# Reading an antibody interface with a winged helix-turn-helix protein

The target is a winged helix-turn-helix domain-containing protein from Bacteroidales: MLKNDIGINAGVIWQILSEQEQLSLREIGELTNYKDVMIFYALGWLAREHKIKFLIREDITYVELVNSFNERYY

The starting antibody Fv has heavy (HC) and light (LC) chains, each numbered sequentially: VH: EVQLVQSGAEVKKPGASVKVSCKASGYTFTKYFLHWVRQAPGQGLEWIGGIVPVPNHPFYRRKFQGRVTMTADTSTSTVYMELSSLRSEDTAVYYCARLVSRRSRGSYWGQGTLVTVSS VL: DVQVTQSPSSLSASVGDRVTITCRSSESLLNSNGKNRLSWYLHKPGKAPQLLIYEASNRASGVPDRFSGSGSGTDFTLTISSLQPEDFATYYCQQGYRYPLTFGQGTKVEIK

Co-folded model of the target and the binder:
Amino acid sequence: MLKNDIGINAGVIWQILSEQEQLSLREIGELTNYKDVMIFYALGWLAREHKIKFLIREDITYVELVNSFNERYY
Amino acid sequence: EVQLVQSGAEVKKPGASVKVSCKASGYTFTKYFLHWVRQAPGQGLEWIGGIVPVPNHPFYRRKFQGRVTMTADTSTSTVYMELSSLRSEDTAVYYCARLVSRRSRGSYWGQGTLVTVSS
Amino acid sequence: DVQVTQSPSSLSASVGDRVTITCRSSESLLNSNGKNRLSWYLHKPGKAPQLLIYEASNRASGVPDRFSGSGSGTDFTLTISSLQPEDFATYYCQQGYRYPLTFGQGTKVEIK
């Protein structure tokens, strides 16, 4: 049950990233209204699936898709 | 043919809530984000938020967070937007739209719903 | 937030005139795939906005070839090569690069 929730939340974040390419952790929280702990679980899920990478600029952590070319077009 | 058909005009008093519906047809409802955009009299277009089709999760512009609720019913291919604590500045035409995105080279808009907030 | 600003705010023109509207973005709208996430809309009172141009330069389906878009990064232009009676409307640029999605303030094209 918690594991299913993590996968669902990961799917939401992944879909938003597919449209926005790069989001900070703050932006993910503002857009999804997920609690911080659930964001980190979902990002861990996506990272384990090799779907995202993390970038740090000016002390802000950003998330972006890996290999996003194919996900952009259906 | 992609079509977005919205519910009819509403007149509300300040402090009330309004719920506008948007029924989609002509495409796979769960494949594309659906957005809400409004235009107040004499003003430009303002994006309110959108909804992720699966698992039916909304995302909002910060200024509307806490006052707006978007939901979808996949069995009827219908999205709802509810705006609470209405003020006179919320008077606007509200549009649902499937916008240009990474998945879509086109844009499709509902006919618009006039919401009038008057004391 | 990404701001987009149009110029001019309004203009008066005659049928047959060449019309140029500019849109400037506070950040580059060029995504990692080389696509400029800028759209142009035509909007008439009582009607829904109509997509004219997507990805800065591609005409939407059914849009006459008198409409063209150009530009990249932060600076974009919509050109109407020969204005027709049905083209008197308000035009909006819209960035789709980052949420919140934002529209320019609009450019009203009026009959001279």

Every structure and effect on binding described here is a computed prediction, not a measurement.

## CDR-H1 and the target surface

HC K31, in CDR-H1, only grazes target Y74. How does the HC K31→W variant bind compared with the starting design, our first baseline?

It is predicted to bind more weakly, so lysine stays. The variant cannot be placed reliably on the target, which leaves no contacts to explain the loss.

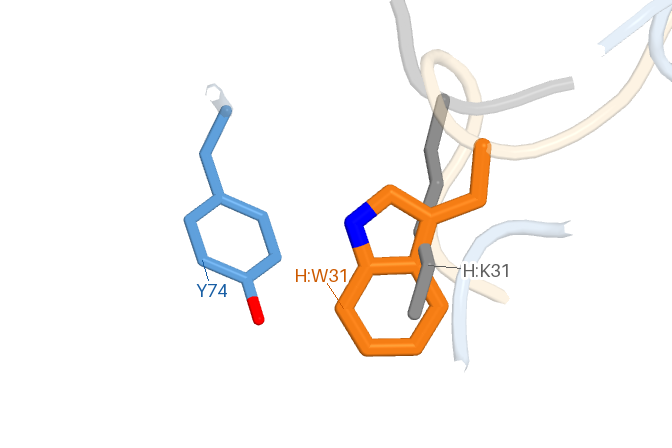
HC K31→W near target Y74, with the old side chain gray, the new one orange and the target's residues blue. Dashes in these pictures mark polar contacts in a single prediction; the discussion ignores those that don't recur across predictions.

HC F33, in the same loop, rests against target Q15 and E19. If HC F33→I is introduced, is binding predicted to drop?

No, it is predicted to rise, and this variant becomes the baseline. Isoleucine lies against target I16 and E19, and its backbone hydrogen-bonds to E19. Nearby backbone bonds rearrange, with HC T30 replacing HC V54 as a partner of target Q15. A smaller hydrophobic side chain may let the loop settle better against the target helix.

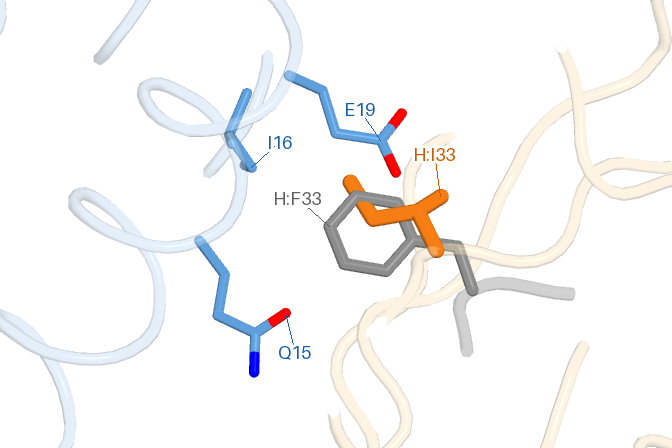
HC F33→I with target Q15, I16 and E19.

## The loops along the target helix

LC L101, in CDR-L3, makes no lasting contact with the target. What is the likely effect of LC L101→F?

No real change is predicted, and the baseline keeps leucine. The ring reaches target Q20, but that contact apparently adds little.

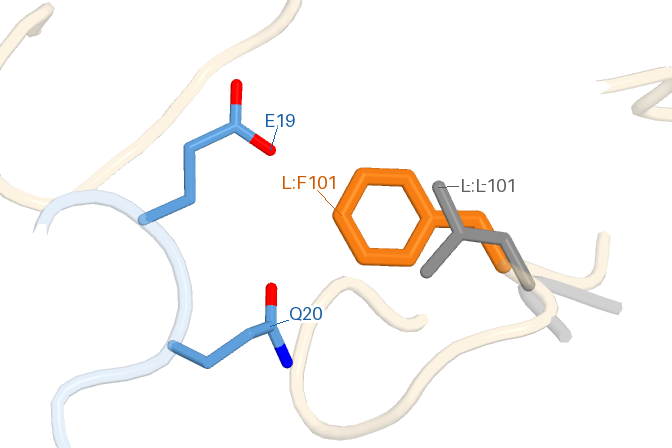
LC L101→F with target E19 and Q20.

HC V52, in CDR-H2, sits against target Q15 and I16. How does HC V52→N compare with the baseline?

Its computed binding is far weaker, and no dependable bound arrangement emerges. A polar amide may be costly to bury where valine covers a hydrophobic part of the helix.

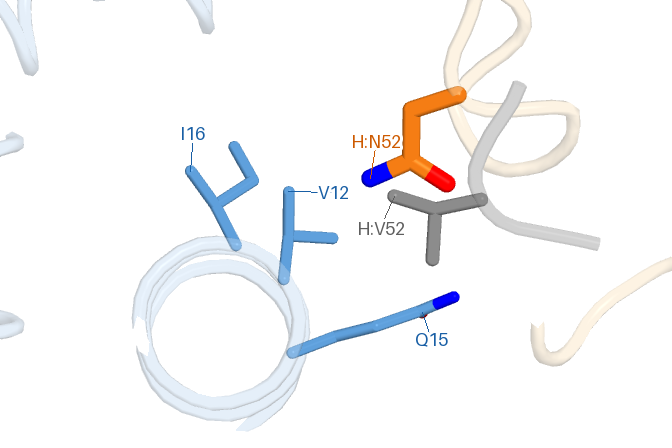
HC V52→N with target V12, Q15 and I16.

HC V52→S/R102→Y changes that valine along with a CDR-H3 arginine, which touches target S18, E19 and L65 and forms a salt bridge with E21. Is binding predicted to drop?

Yes, it is predicted to drop, and neither mutation is kept. Serine hydrogen-bonds to target Q15 but gives up I16, while tyrosine bonds to target S18 and N67 but cannot form the salt bridge. Lost hydrophobic contact would fit both replacements of HC V52, though either mutation could be responsible here.

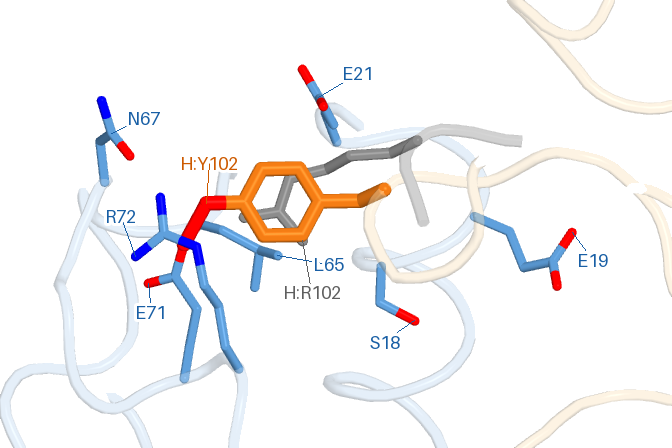
HC R102→Y with target residues including S18, E19, E21, L65 and N67.

## Around the target's glutamates

LC R98, in CDR-L3, lies along target E27 and forms a salt bridge with it. What is the likely effect of LC R98→M?

A large loss in binding is predicted. Methionine merely brushes target Q20, and the backbone bond from LC Y97 to that residue disappears. A long, flexible side chain seems insufficient here without the positive charge.

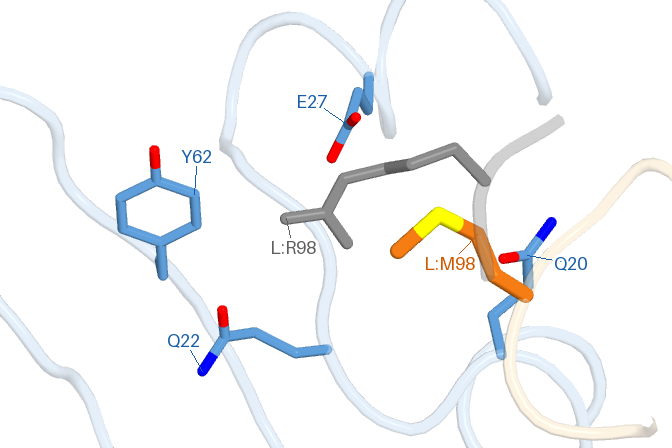
LC R98→M with target Q20, Q22, E27 and Y62.

HC S101, in CDR-H3, nestles against target E19. How does the HC S101→N variant bind?

It is modelled to bind more weakly than the baseline. Asparagine and HC H35 both gain hydrogen bonds to target E19, but HC R102 loses its packing and backbone bond there. The larger side chain may disturb its neighbour's fit by more than the new bonds repay.

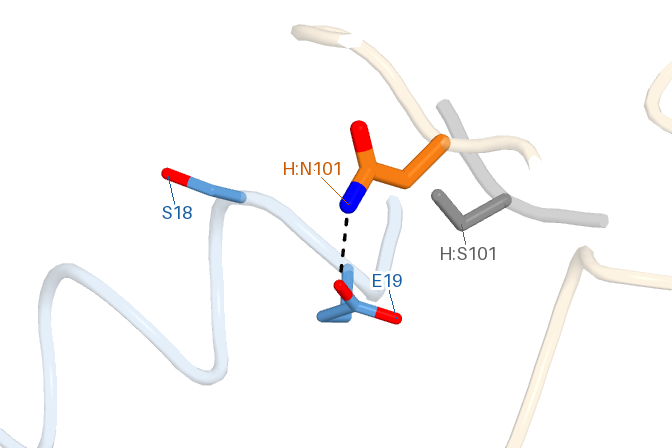
HC S101→N with target S18 and E19.

LC N31, in CDR-L1, makes only glancing contact with target E21. With LC N31→R, is binding predicted to drop?

No, it is predicted to rise, and arginine joins HC I33 in the baseline. It hydrogen-bonds to the backbone of target Q20 and Q22 and leans on Q22, while HC R102 loses some contacts. The likely benefit is arginine's reach to backbone carbonyls, perhaps helped by the acidic surroundings.

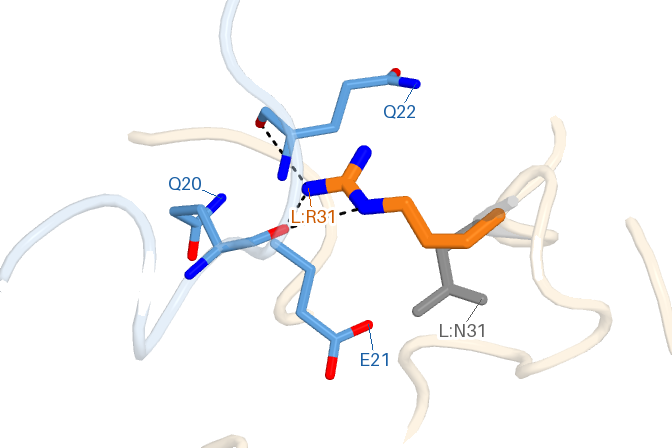
LC N31→R with target Q20, E21 and Q22.

## The heavy loops and their light-chain partners

HC T30, in CDR-H1, hydrogen-bonds to target Q15 through its backbone. What is the likely effect of HC T30→N?

No real change is expected, so threonine stays. Asparagine keeps the same bond, presumably because it does not involve the side chain.

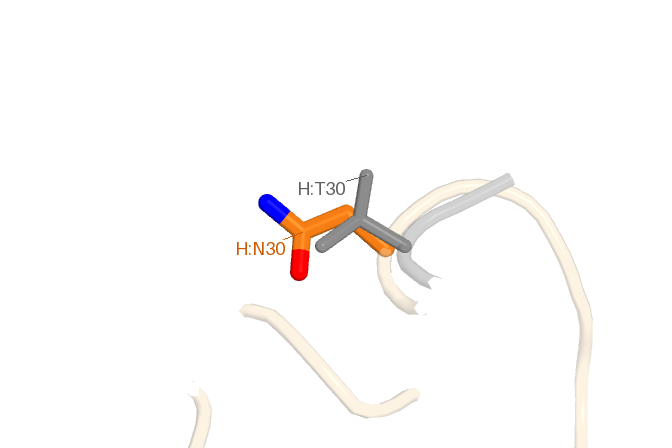
HC T30→N, with no target residue close enough to be drawn.

HC N56, in CDR-H2, has no stable target contact, and LC L101 now just reaches target Q20. How does HC N56→E/LC L101→F compare with the baseline?

It is predicted to bind more tightly, and both mutations are carried forward. Phenylalanine presses against target Q20, while glutamate makes no lasting contact. Elsewhere, the backbones of HC I33 and HC V54 bond to target E19 and Q15 respectively, and HC P55 meets target G11. This variant alone cannot tell us which mutation matters.

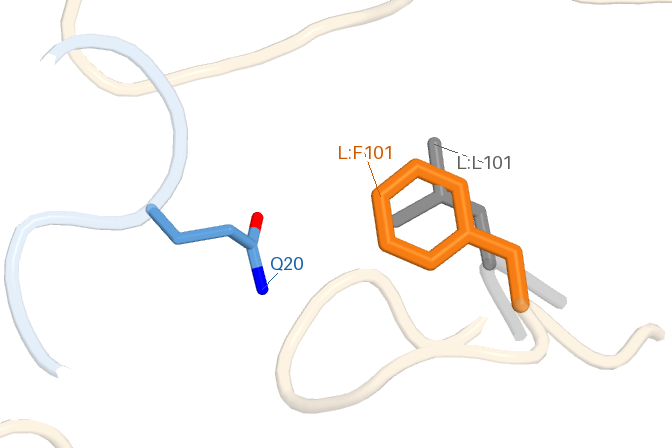
LC L101→F with target Q20.

HC P55, in CDR-H2, covers target I8, G11 and V12, while LC R31 engages target Q22 and the Q20 backbone. Given HC P55→Y/LC R31→A, is binding predicted to drop?

Yes, it is predicted to drop sharply. Tyrosine covers the same patch as proline, but HC V52 loses target I16 and HC V54 loses its bond to target Q15. Alanine touches only target E21. A reshaped CDR-H2, the missing arginine bond or both could account for the loss.

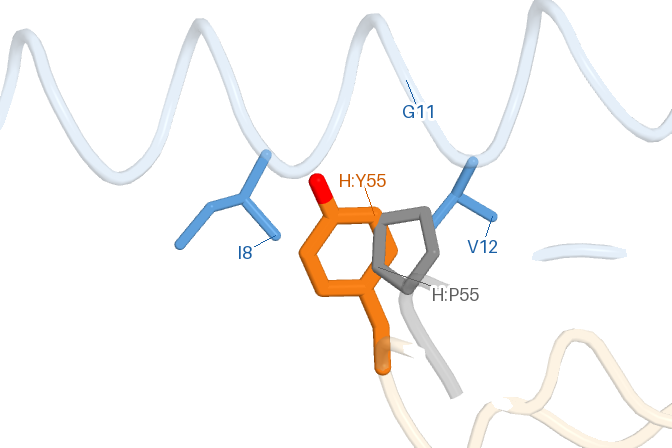
HC P55→Y with target I8, G11 and V12.

HC Y32, in CDR-H1, skims target E19 and Y74, and HC R103, in CDR-H3, hydrogen-bonds to target Q15 and S18. What is the likely effect of HC Y32→N/R103→G?

The prediction is a large loss in binding. Asparagine scarcely reaches target Q15, and glycine holds no contact. Losing arginine's bonds and loosening CDR-H3 is a plausible cause, but the tyrosine may also support the loops, and the effects cannot be separated.

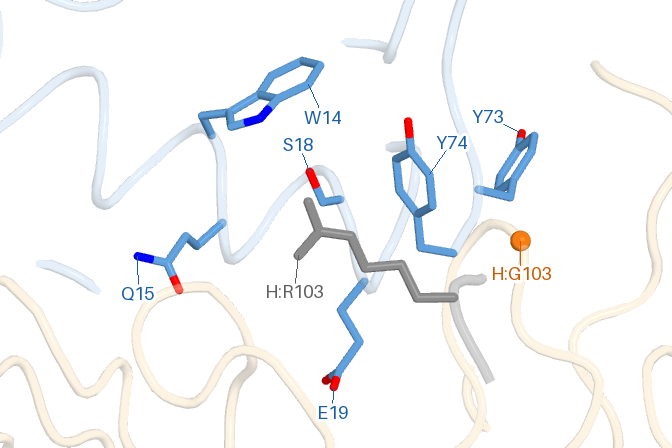
HC R103→G with target residues including W14, Q15, S18 and E19.

## CDR-L3 and target Q20

LC F101 rests on target Q20. How does the reverse mutation, LC F101→L, affect binding?

The variant is predicted to bind about as well as the baseline, which keeps phenylalanine. Leucine lets go of target Q20 at no clear cost. Since this swap is neutral in both directions, HC N56→E is the likelier source of the earlier paired gain, although no direct contact explains it.

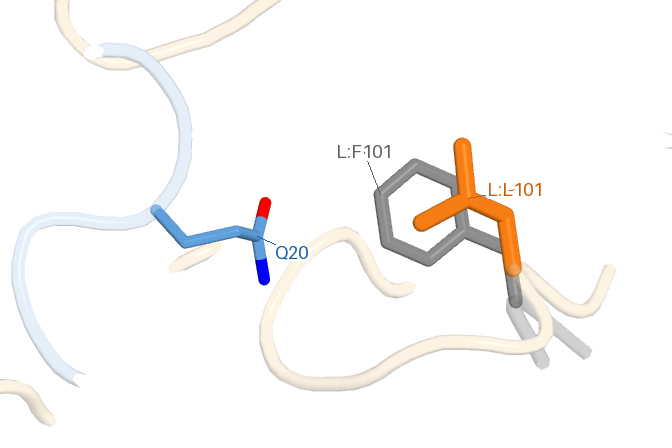
LC F101→L with target Q20.

LC Y99 lies against target Q20 and L31. Supposing LC Y99→L is introduced, is binding predicted to drop?

Yes, a drop is predicted. Leucine touches the same residues, but LC R37 loses its bond to the target Q20 backbone, and CDR-H3 loses bonds to target S18 and E19. The broad aromatic ring may help seat the surrounding loops.

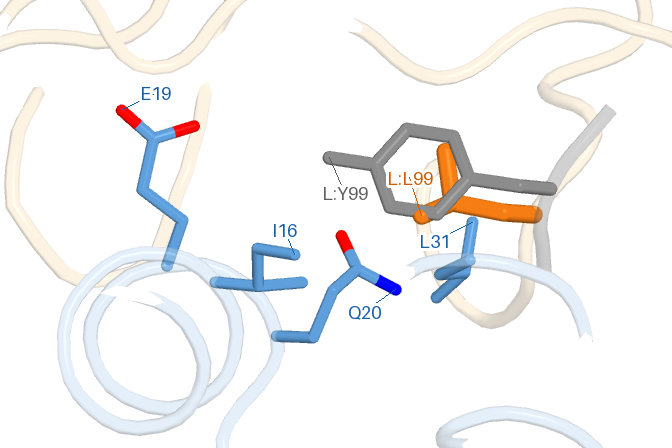
LC Y99→L with target I16, E19, Q20 and L31.

LC Y99→T/F101→N replaces both of these aromatic neighbours of target Q20 with small polar residues. What is the likely effect?

A large loss in binding is expected. Threonine hydrogen-bonds to target Q20 and still touches L31, while asparagine hardly meets Q20. Several HC contacts with the target helix disappear. New polar bonds apparently cannot replace the lost bulk, though neither mutation can be blamed alone.

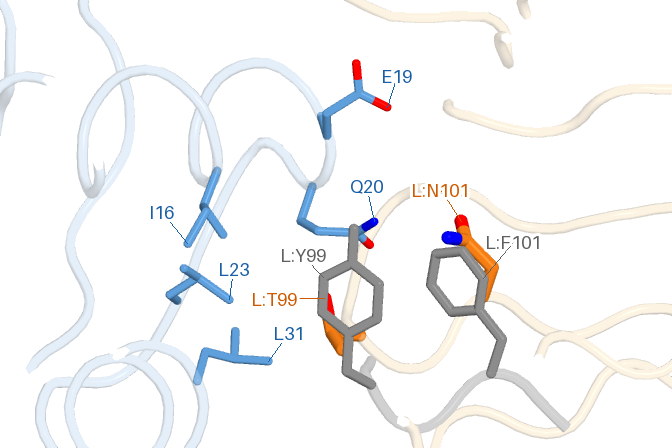
LC Y99→T/F101→N with target I16, E19, Q20, L23 and L31.

## CDR-H3 and target Y74

HC R105 is in faint contact with target Y74. How does the HC R105→K variant bind compared with the baseline?

Its predicted binding is about the same, and arginine stays. Lysine keeps the charge and loses the contact, which probably contributes little.

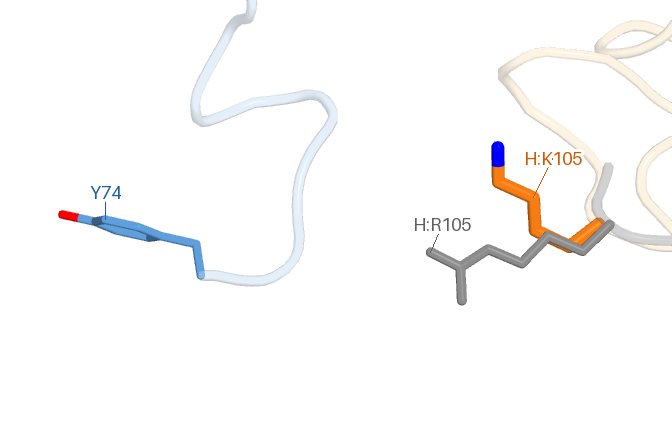
HC R105→K with target Y74.

## The whole interface

The best design carries HC F33→I/N56→E and LC N31→R/L101→F. It is predicted to bind far better than the start, with a confidently modelled interface.

Its sequence is: VH: EVQLVQSGAEVKKPGASVKVSCKASGYTFTKYILHWVRQAPGQGLEWIGGIVPVPEHPFYRRKFQGRVTMTADTSTSTVYMELSSLRSEDTAVYYCARLVSRRSRGSYWGQGTLVTVSS VL: DVQVTQSPSSLSASVGDRVTITCRSSESLLRSNGKNRLSWYLHKPGKAPQLLIYEASNRASGVPDRFSGSGSGTDFTLTISSLQPEDFATYYCQQGYRYPFTFGQGTKVEIK

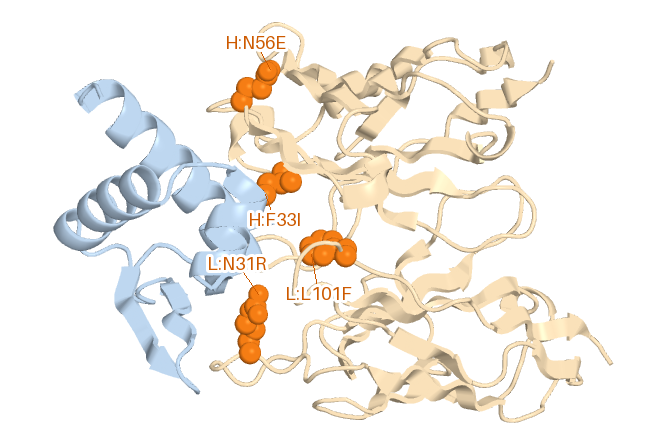
The final complex, with the target pale blue, the binder pale orange and the side chains that differ from the start as orange spheres.

What does this target want from a binder? Along the helix bearing target Q15, I16 and E19, the predictions favor compact side chains: hydrophobic ones at HC I33 and HC V52, and a small one at HC S101. Against target Q20 and L31, they favor the aromatic LC Y99.

Around that core they favor arginines, with LC R98 facing target E27 and LC R31 reaching the target Q20 backbone. HC P55, Y32, R102 and R103 also look worth keeping, though that evidence comes from paired mutations. Glutamate appears helpful at HC 56, while HC 30, HC 105 and LC 101 tolerate the swaps tried.

The predictions argue against tryptophan at HC 31, polar residues at HC 52, removing the charge at LC 98 and shrinking LC 99. They also discourage trading a good fit for extra hydrogen bonds, since several variants gain such bonds and still lose predicted binding.